Biochemist: Which surface does this 66-residue minibinder cover on its target, a formyl transferase N-terminal domain-containing protein from Thalassobaculaceae?

Target: MIAVPGKEALDRLYATFDEGSPFPGRLIGFVTDVIVPIGYLKATRLAPVNFHPGPPEYPGLRAIEFAHRERARSYGVTAHAMTLPVDSGQIIGVNRFPVPAGTTDDTLRFQTWRAAYALLLHLLPVLASDAAPTPVGAEWAERVCTDAAWRTLPGET

Starting binder: MAKLFLVKDKKDLKKVVKVLKKDFIARLAILYSDDDDDDDDDKKIIKEFNKEFKKQLKVLEKILKK

Here is the predicted structure of the unmutated complex.
């Protein structure tokens, strides 16, 4: 198992792999803000999988901030194929949980991490298999919770 | 903490699970280290997490035996 703490380590690692000589396994993203270049995704033998800290209604890196601002009463985690743009690949699992009124940002982030971990455990047979993951019938929302979109909202900077 | 993992096999997946469990416990400790909430509440939450983890580990072991 190779743990990759950030973009610089990812770049060094993928200096040794390419599409013709790919990493002989799977890349797993877990609640990460690192954007994986498509060339690295292609230089990985098995379909890469990411665990996004938001349900399909909240794609993008600012998902939790949008959900908290919108006072969402439900939240979750999405497991999906890694592609570009981020959080746009086929969905292979979703874990949803209720968000009571008055839930703090810290509590929401903690519950999201817990839900991501539980979803990863549930999908271990998929991650351990060489077979392509089977998509579920969930679709990403068209609105993407980007940094740029966040900055355009009143009271946000 | 590592947010990306390259895995070759089931052994590597077990290592990922262990790393993420450790990170979860560290996040729990940070969430409750802030204050004057007593150590008993922290111990209770860790105890409940460990109980839940044992349940999930049994499920994991069944899945990985195949």
């Amino acid at each position: 198992m190779i743990a990759v703490p950030g973009k610089e380590a990812l770049d060094r690692l993928y200096a040794t792999f390419d599409e013709g000589s790919p990493f002989p396994g799977r890349l797993i993203g877990f609640v990460t803000d690192v954007i994986v270049p498509i060339g690295y995704l292609k230089a990985t033998r098995l379909a890469p999988v990411n665990f996004h800290p938001g349900p399909p209604e909240y794609p993008g890196l600012r998902a939790i901030e949008f959900a908290h601002r919108e006072r969402a009463r439900s939240y979750g985690v999405t497991a999906h194929a890694m592609t570009l743009p981020v959080d746009s690949g086929q969905i292979i699992g979703v874990n949803r949980f209720p968000v009571p009124a008055g839930t703090t940002d810290d509590t929401l982030r903690f519950q999201t991490w817990r839900a991501a971990y539980a979803l990863l455990l549930h999908l271990l047979p998929v991650l351990a298999s060489d077979a392509a993951p089977t998509p579920v019938g969930a679709e990403w929302a068209e609105r993407v919770c980007t940094d740029a979109a966040w900055r355009t909202l009143p009271g946000e900077t | 903490m590592a947010k990306l993992f390259l895995v070759k096999d089931k052994k590597d997946l077990k290592k990922v699970v262990k790393v993420l469990k450790k990170d979860f416990i560290a996040r729990l400790a940070i969430l409750y280290s802030d204050d004057d909430d007593d150590d008993d509440d922290d111990k209770k939450i860790i105890k409940e997490f460990n109980k839940e983890f044992k349940k999930q580990l049994k499920v994991l072991e069944k899945i990985l035996k195949k």

Structural biologist: A largely hydrophobic one. A binder strand pairs with two target strands, while two binder helices lie against the target's C-terminal helical region. All structures and outcomes here are computed, not measured. Each variant modifies the template, the best binder so far.

Biochemist: Binder Leu13 touches target Leu124, Leu127 and Ala128. If we change Leu13 to Asn, do we lose predicted affinity?

Structural biologist: Yes, predicted affinity falls. Asn keeps only Leu124, and its polar amide probably suits this greasy patch poorly.

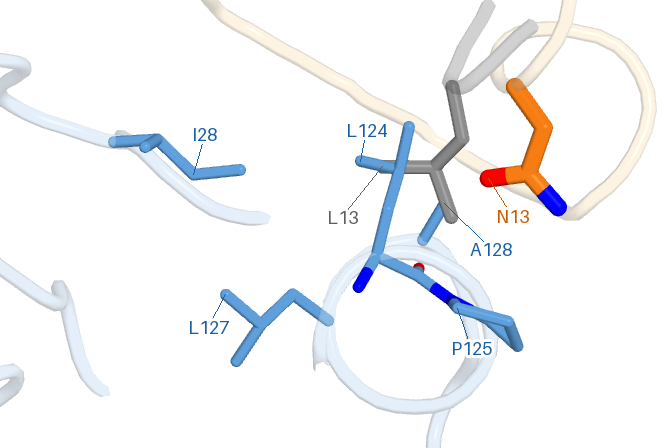
Leu13 (gray) to Asn (orange), with target Leu124, Leu127 and Ala128 in blue. Each close-up shows one of several predicted models, with close polar atoms joined by dashes; a bond that most other predictions lack is treated as absent in the text.

Biochemist: Do Met1 to Ile, Leu6 to Val and Ile63 to Val make a better or worse binder in the model? Met1 has no steady partner, Leu6 contacts target Leu13, Tyr14, Phe23 and Leu27, and Ile63 meets target Pro125.

Structural biologist: A worse one, as modelled. Val6 trades target Leu13 and Tyr14 for Ile2 and Gly25, while contacts at the other two positions are unchanged. Valine may underfill that pocket, though its effect isn't isolated.

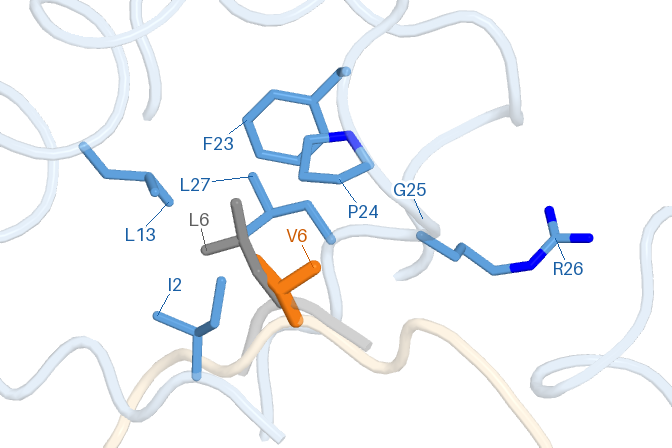
Leu6 to Val, near target Ile2, Leu13, Phe23 and Leu27.

Biochemist: Would Ile63 to Leu, beside target Pro125, raise or lower predicted binding?

Structural biologist: Neither, by prediction, so the template stays. The similarly sized leucine keeps that contact.

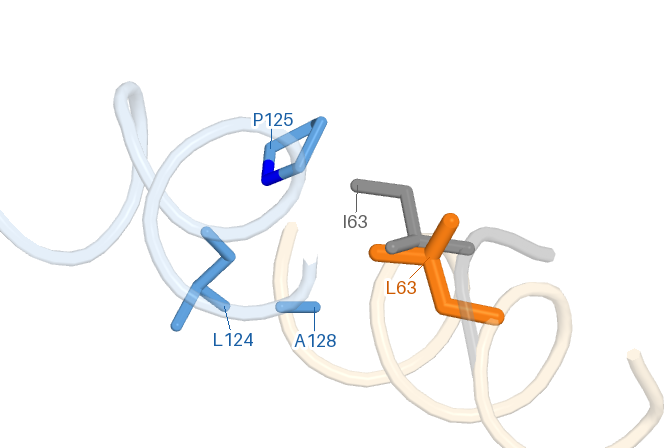
Ile63 to Leu beside target Pro125, with the old binder overlaid on the new pose.

Biochemist: Do we lose computed affinity with Leu13 to Tyr, Leu20 to Asn and Phe24 to Val? Leu13 covers the target's Leu127 patch, Leu20 its Phe30, Trp113 and Tyr117, and Phe24 its Phe110, Trp113 and Arg114.

Structural biologist: Yes, predicted affinity falls sharply, and no reliable pose emerges. Stripping hydrophobic cover from those rings may contribute.

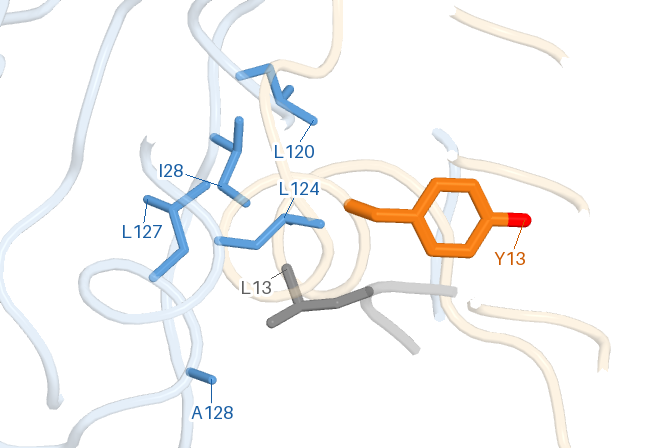
Leu13 to Tyr, overlaid on the earlier pose near target Leu124 and Leu127.

Biochemist: Is the binder predicted to be better or worse with Leu4 to Phe, Leu31 to His and Ile63 to Leu? Leu4 touches target Val4, Leu27, Thr32 and Val34; the others meet target Phe110 and Pro125, respectively.

Structural biologist: Better, by prediction, and this becomes the template. Phe4 adds target Leu10, Gly29 and Val36, and His31 adds Thr107. The ring plausibly fills its pocket more completely, but the credit may be shared.

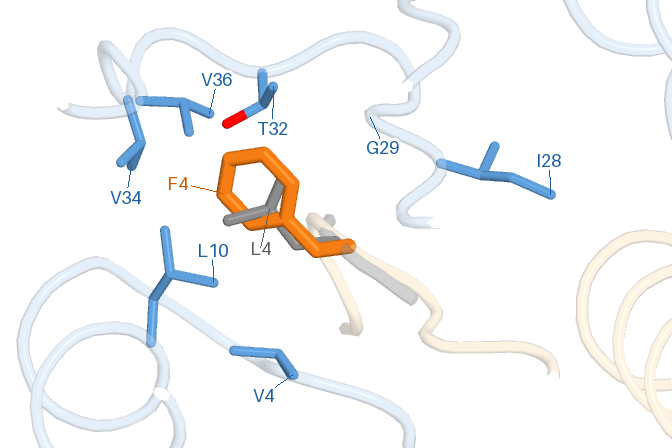
Leu4 to Phe, among target Val4, Leu10, Val34 and Val36.

Biochemist: Would Leu6 to Lys, Leu13 to Glu and Arg27 to Glu raise or lower modelled binding? The leucines occupy the target's Phe23 pocket and Leu127 patch, and Arg27 lies against its Phe110 and Trp113.

Structural biologist: Lower it greatly, the prediction says, with no dependable pose. Burying charges at hydrophobic sites is a likely cost.

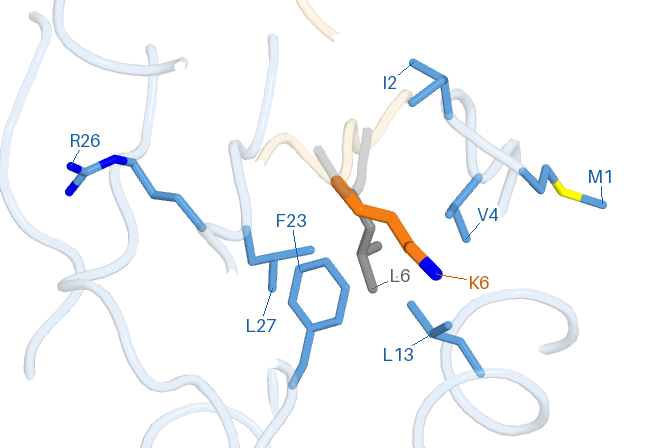
Leu6 to Lys, near target Ile2, Phe23 and Leu27.

Biochemist: His31 touches target Thr107 and Phe110. Is His31 to Tyr expected to cost affinity?

Structural biologist: No, predicted affinity is kept. Tyr holds both contacts and hydrogen-bonds to Thr107, apparently without net benefit, so His stays.

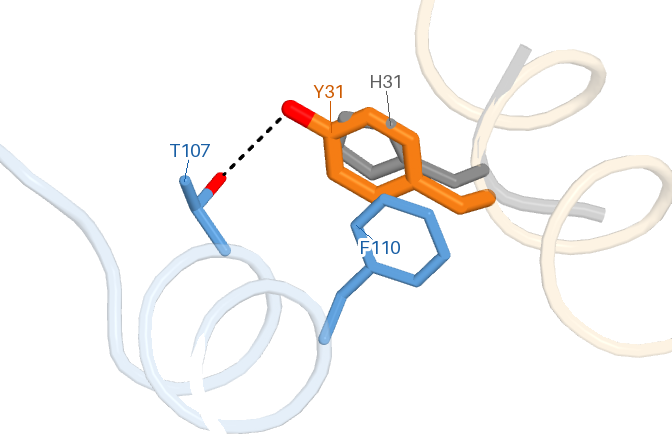
His31 to Tyr, beside target Thr107 and Phe110.

Biochemist: Is Leu6 to Met, in the target's Phe23 pocket, predicted to make a better or worse binder?

Structural biologist: Neither; modelled binding stays comparable, and Leu remains. Met exchanges target Leu27 for Val4 while keeping Leu13, Tyr14 and Phe23, so a flexible hydrophobic chain seems acceptable.

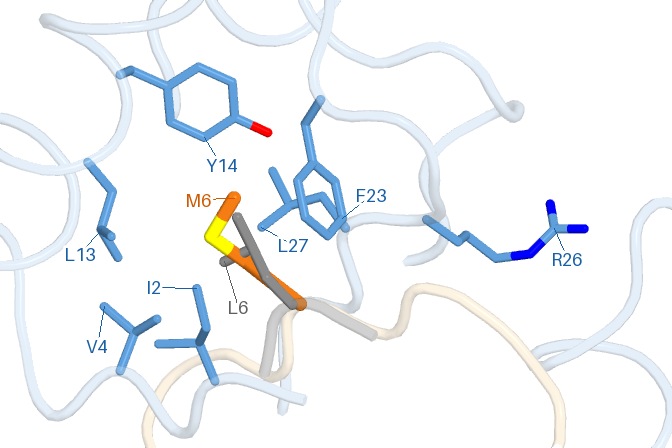
Leu6 to Met, among target Val4, Leu13, Tyr14 and Phe23.

Biochemist: Would Phe5 to Met, Val7 to Ile and Val17 to Gly raise or lower computed binding? Phe5 touches the target's Met1 and Ala3, Val7 its Arg26 and Ile28, and Val17 its Tyr117, Leu121 and Leu124.

Structural biologist: Lower it, by prediction. Both strand residues shift partners but keep their backbone hydrogen bonds, while Gly17 has no steady contact. Glycine may leave a gap and loosen the helix, though it isn't tested alone.

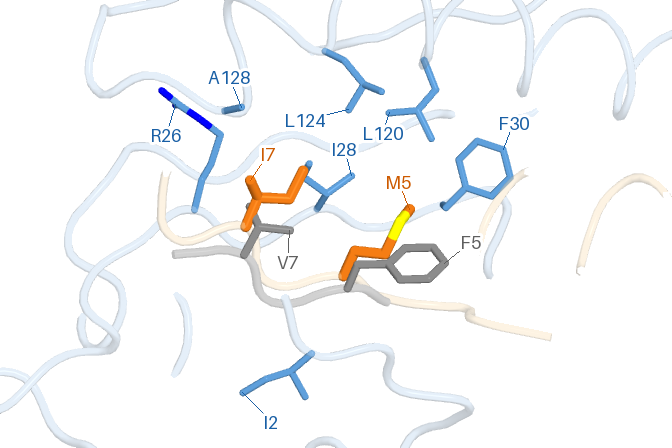
Phe5 to Met and Val7 to Ile, near target Ile28, Phe30 and Leu120.

Biochemist: Do we lose predicted affinity with Leu20 to Glu, Ile45 to Val and Phe53 to Met? Leu20 contacts the target's Phe30, Trp113, Tyr117 and Leu120, Ile45 its Arg114, and Phe53 its Tyr117 and Leu121.

Structural biologist: Yes, computed affinity drops steeply, and the binder cannot be placed with confidence. A carboxylate in that aromatic cluster is one plausible cause.

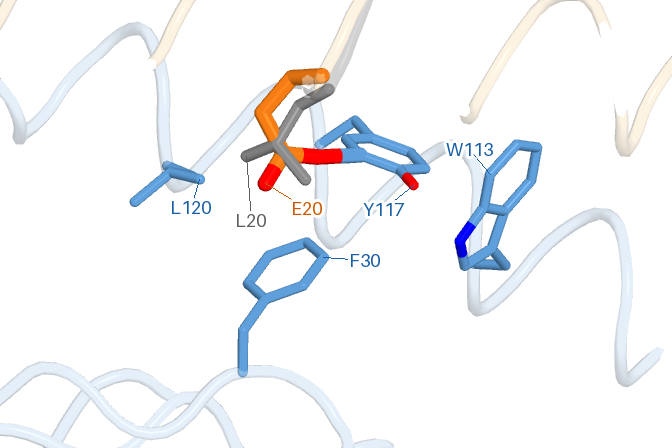
Leu20 to Glu, among target Phe30, Trp113, Tyr117 and Leu120.

Biochemist: Is the binder expected to be better or worse with Leu20 to His, Arg27 to Glu and His31 to Tyr? Leu20 sits in that same cluster, and the other two touch target Phe110.

Structural biologist: Far worse, by prediction, with no trustworthy pose. Tyr31 is tolerated alone, so suspicion falls on polar His20, the charge reversal at 27, or both.

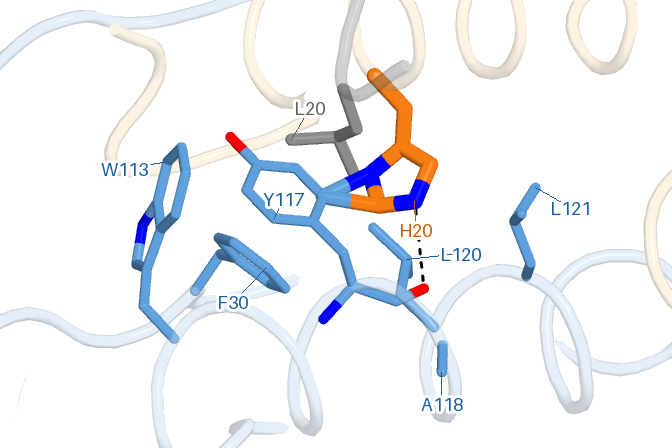
Leu20 to His, near target Phe30, Trp113 and Tyr117.

Biochemist: Would Leu6 to Glu, Asp23 to Glu and Arg27 to Met raise or lower expected binding? Leu6 fills the target's Phe23 pocket, and the others touch its Trp113.

Structural biologist: Lower it substantially, in the prediction. The pose is uncertain, but a charge in that nonpolar pocket could contribute.

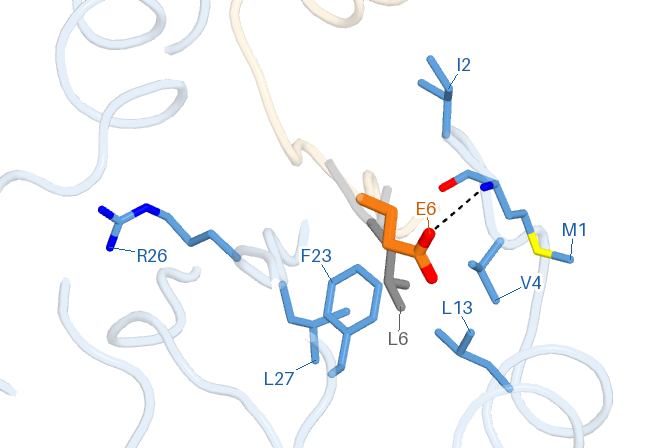
Leu6 to Glu, near target Leu13, Phe23 and Leu27.

Biochemist: Lys15 rests against target Met1. If we change Lys15 to Trp, do we lose modelled affinity?

Structural biologist: Yes, a large loss is predicted. Trp still touches Met1. Elsewhere, binder Val7 trades target Arg26 and Ile28 for Ala128, but similar shifts accompany the harmless Leu6 to Met, so the contacts don't explain this.

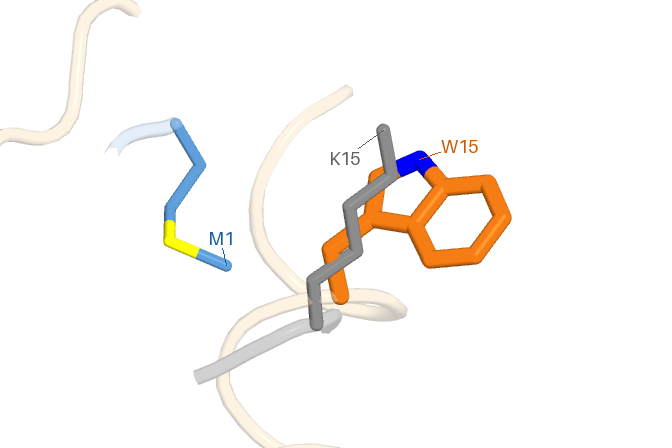
Lys15 to Trp, beside target Met1.

Biochemist: Gln56 touches target Leu121 and His122. Is Gln56 to Ala predicted to make a better or worse binder?

Structural biologist: A better one, as computed, and it becomes the template. Ala keeps Leu121, and binder Asp23 replaces binder Val17 in hydrogen-bonding to target Tyr117. A small, helix-favoring residue may let the helices settle more comfortably.

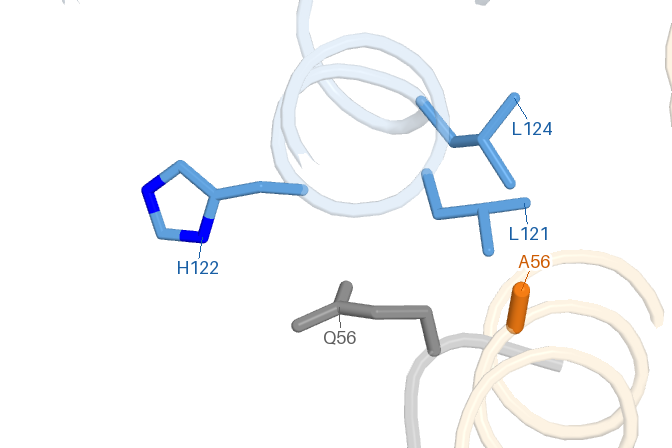
Gln56 to Ala, beside target Leu121 and His122.

Biochemist: Would Leu6 to Tyr, Val7 to Thr and Phe53 to Thr raise or lower predicted binding? Leu6 contacts the target's Tyr14, Phe23 and Leu27, Val7 its Arg26 and Ile28, and Phe53 its Leu121.

Structural biologist: Expected binding is much lower, with no convincing pose. Tyrosine may crowd the pocket, while the threonines remove hydrophobic surface.

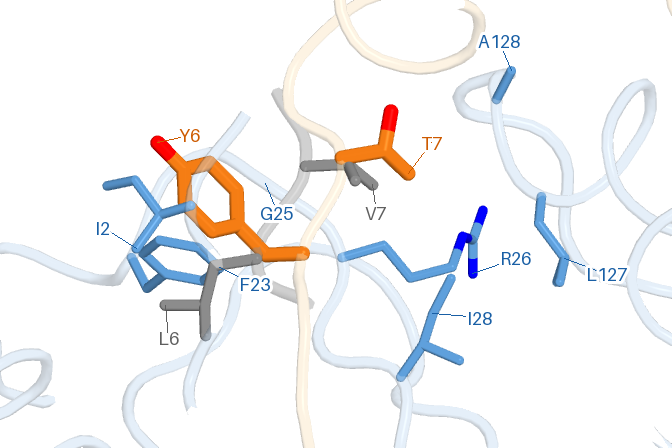
Leu6 to Tyr and Val7 to Thr, near target Phe23, Arg26 and Ile28.

Biochemist: Are Lys3 to Trp, Leu6 to Met and Glu48 to Asp expected to cost affinity? Lys3 touches target Pro5 and Thr32 and forms a salt bridge with Asp33. Leu6 occupies its pocket, and Glu48 grazes target Arg114.

Structural biologist: Yes, predicted affinity falls markedly. Trp3 meets target Ala3, Pro5 and Phe30 but forfeits the salt bridge, and Asp48 has no steady partner. Met6 stays in the pocket and is tolerated alone, so lost charge pairing may matter more.

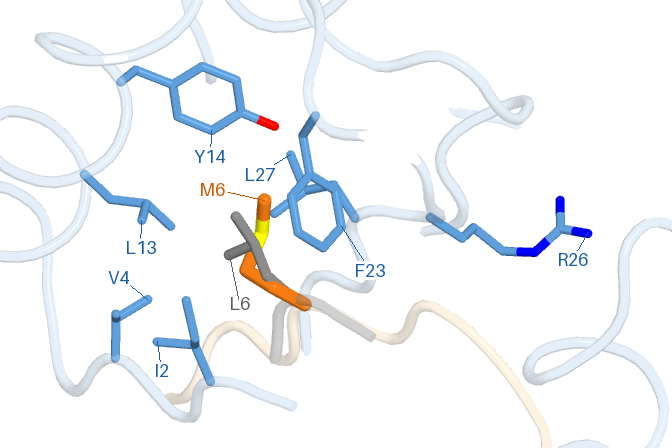
Leu6 to Met, among target Ile2, Tyr14, Phe23 and Leu27.

Biochemist: Is the binder predicted to be better or worse with Ala2 to Pro, Lys8 to Glu and Glu52 to Lys? Ala2 touches target Ala3, Lys8 meets target Phe23 and Pro24, and Glu52 brushes target Leu121.

Structural biologist: Better, as modelled, and all three join the template. Positions 2 and 8 keep their partners, while Lys52 reaches target Ala118. Proline might stiffen the approach to the strand, but the contacts single out no cause.

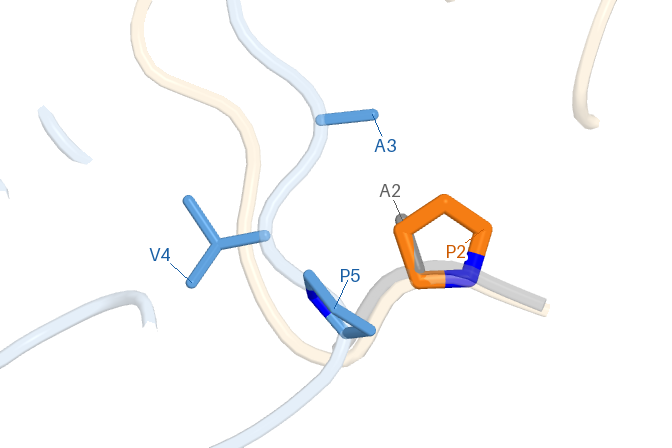
Ala2 to Pro, beside target Ala3, Val4 and Pro5.

Biochemist: Would Lys3 to Asp, Val17 to Ile and Phe24 to Met raise or lower modelled binding? Lys3 pairs with the target's Asp33, Val17 touches its Leu121 and Leu124, and Phe24 its Tyr117.

Structural biologist: Lower it considerably, by prediction. Asp3 gains hydrogen bonds to target Gly6 and Thr32 but sits near the negative Asp33. Ile17 only skims its leucines, and Met24 keeps Tyr117. Repulsion and looser packing may both contribute.

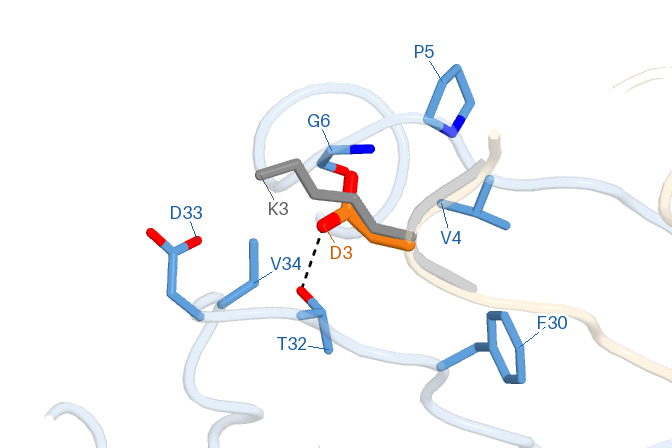
Lys3 to Asp, near target Gly6, Thr32 and Asp33.

Biochemist: Which design is best overall?

Structural biologist: The one combining Ala2 to Pro, Leu4 to Phe, Lys8 to Glu, Leu31 to His, Glu52 to Lys, Gln56 to Ala and Ile63 to Leu. It is predicted to bind far better than the start, with a confidently modelled interface.

Final binder: MPKFFLVEDKKDLKKVVKVLKKDFIARLAIHYSDDDDDDDDDKKIIKEFNKKFKKALKVLEKLLKK

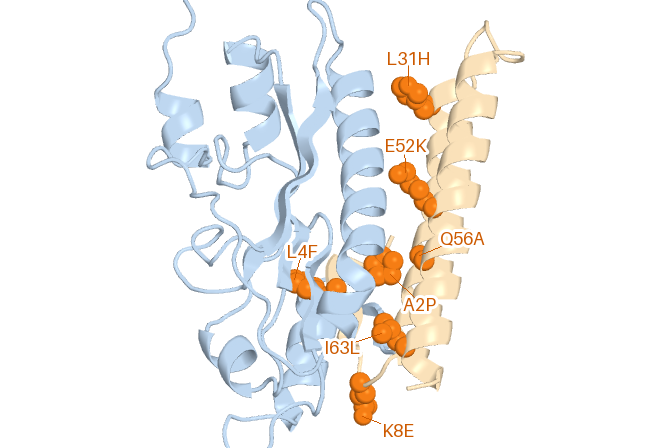
The final complex, with the target pale blue, the binder pale orange and substituted side chains as orange spheres.

Biochemist: What does this target want from a binder?

Structural biologist: The predictions favor a strand, binder positions 3 to 7, hydrogen-bonded through its backbone to both target strands. They favor Lys3 near target Asp33, Phe4 in the pocket by target Val34, and Leu or Met at 6 against target Phe23. On the binder's helices they favor hydrophobic residues at 13, 17, 20, 24 and 53, Arg27 against the target's aromatic rings, and a small Ala56.

They disfavor Asn13 and Trp15, each tested alone. Less certainly, because the evidence comes from combined substitutions, they argue against charges at 6, polar residues at 20, glycine at 17 and losing the positive charge at 3 or 27.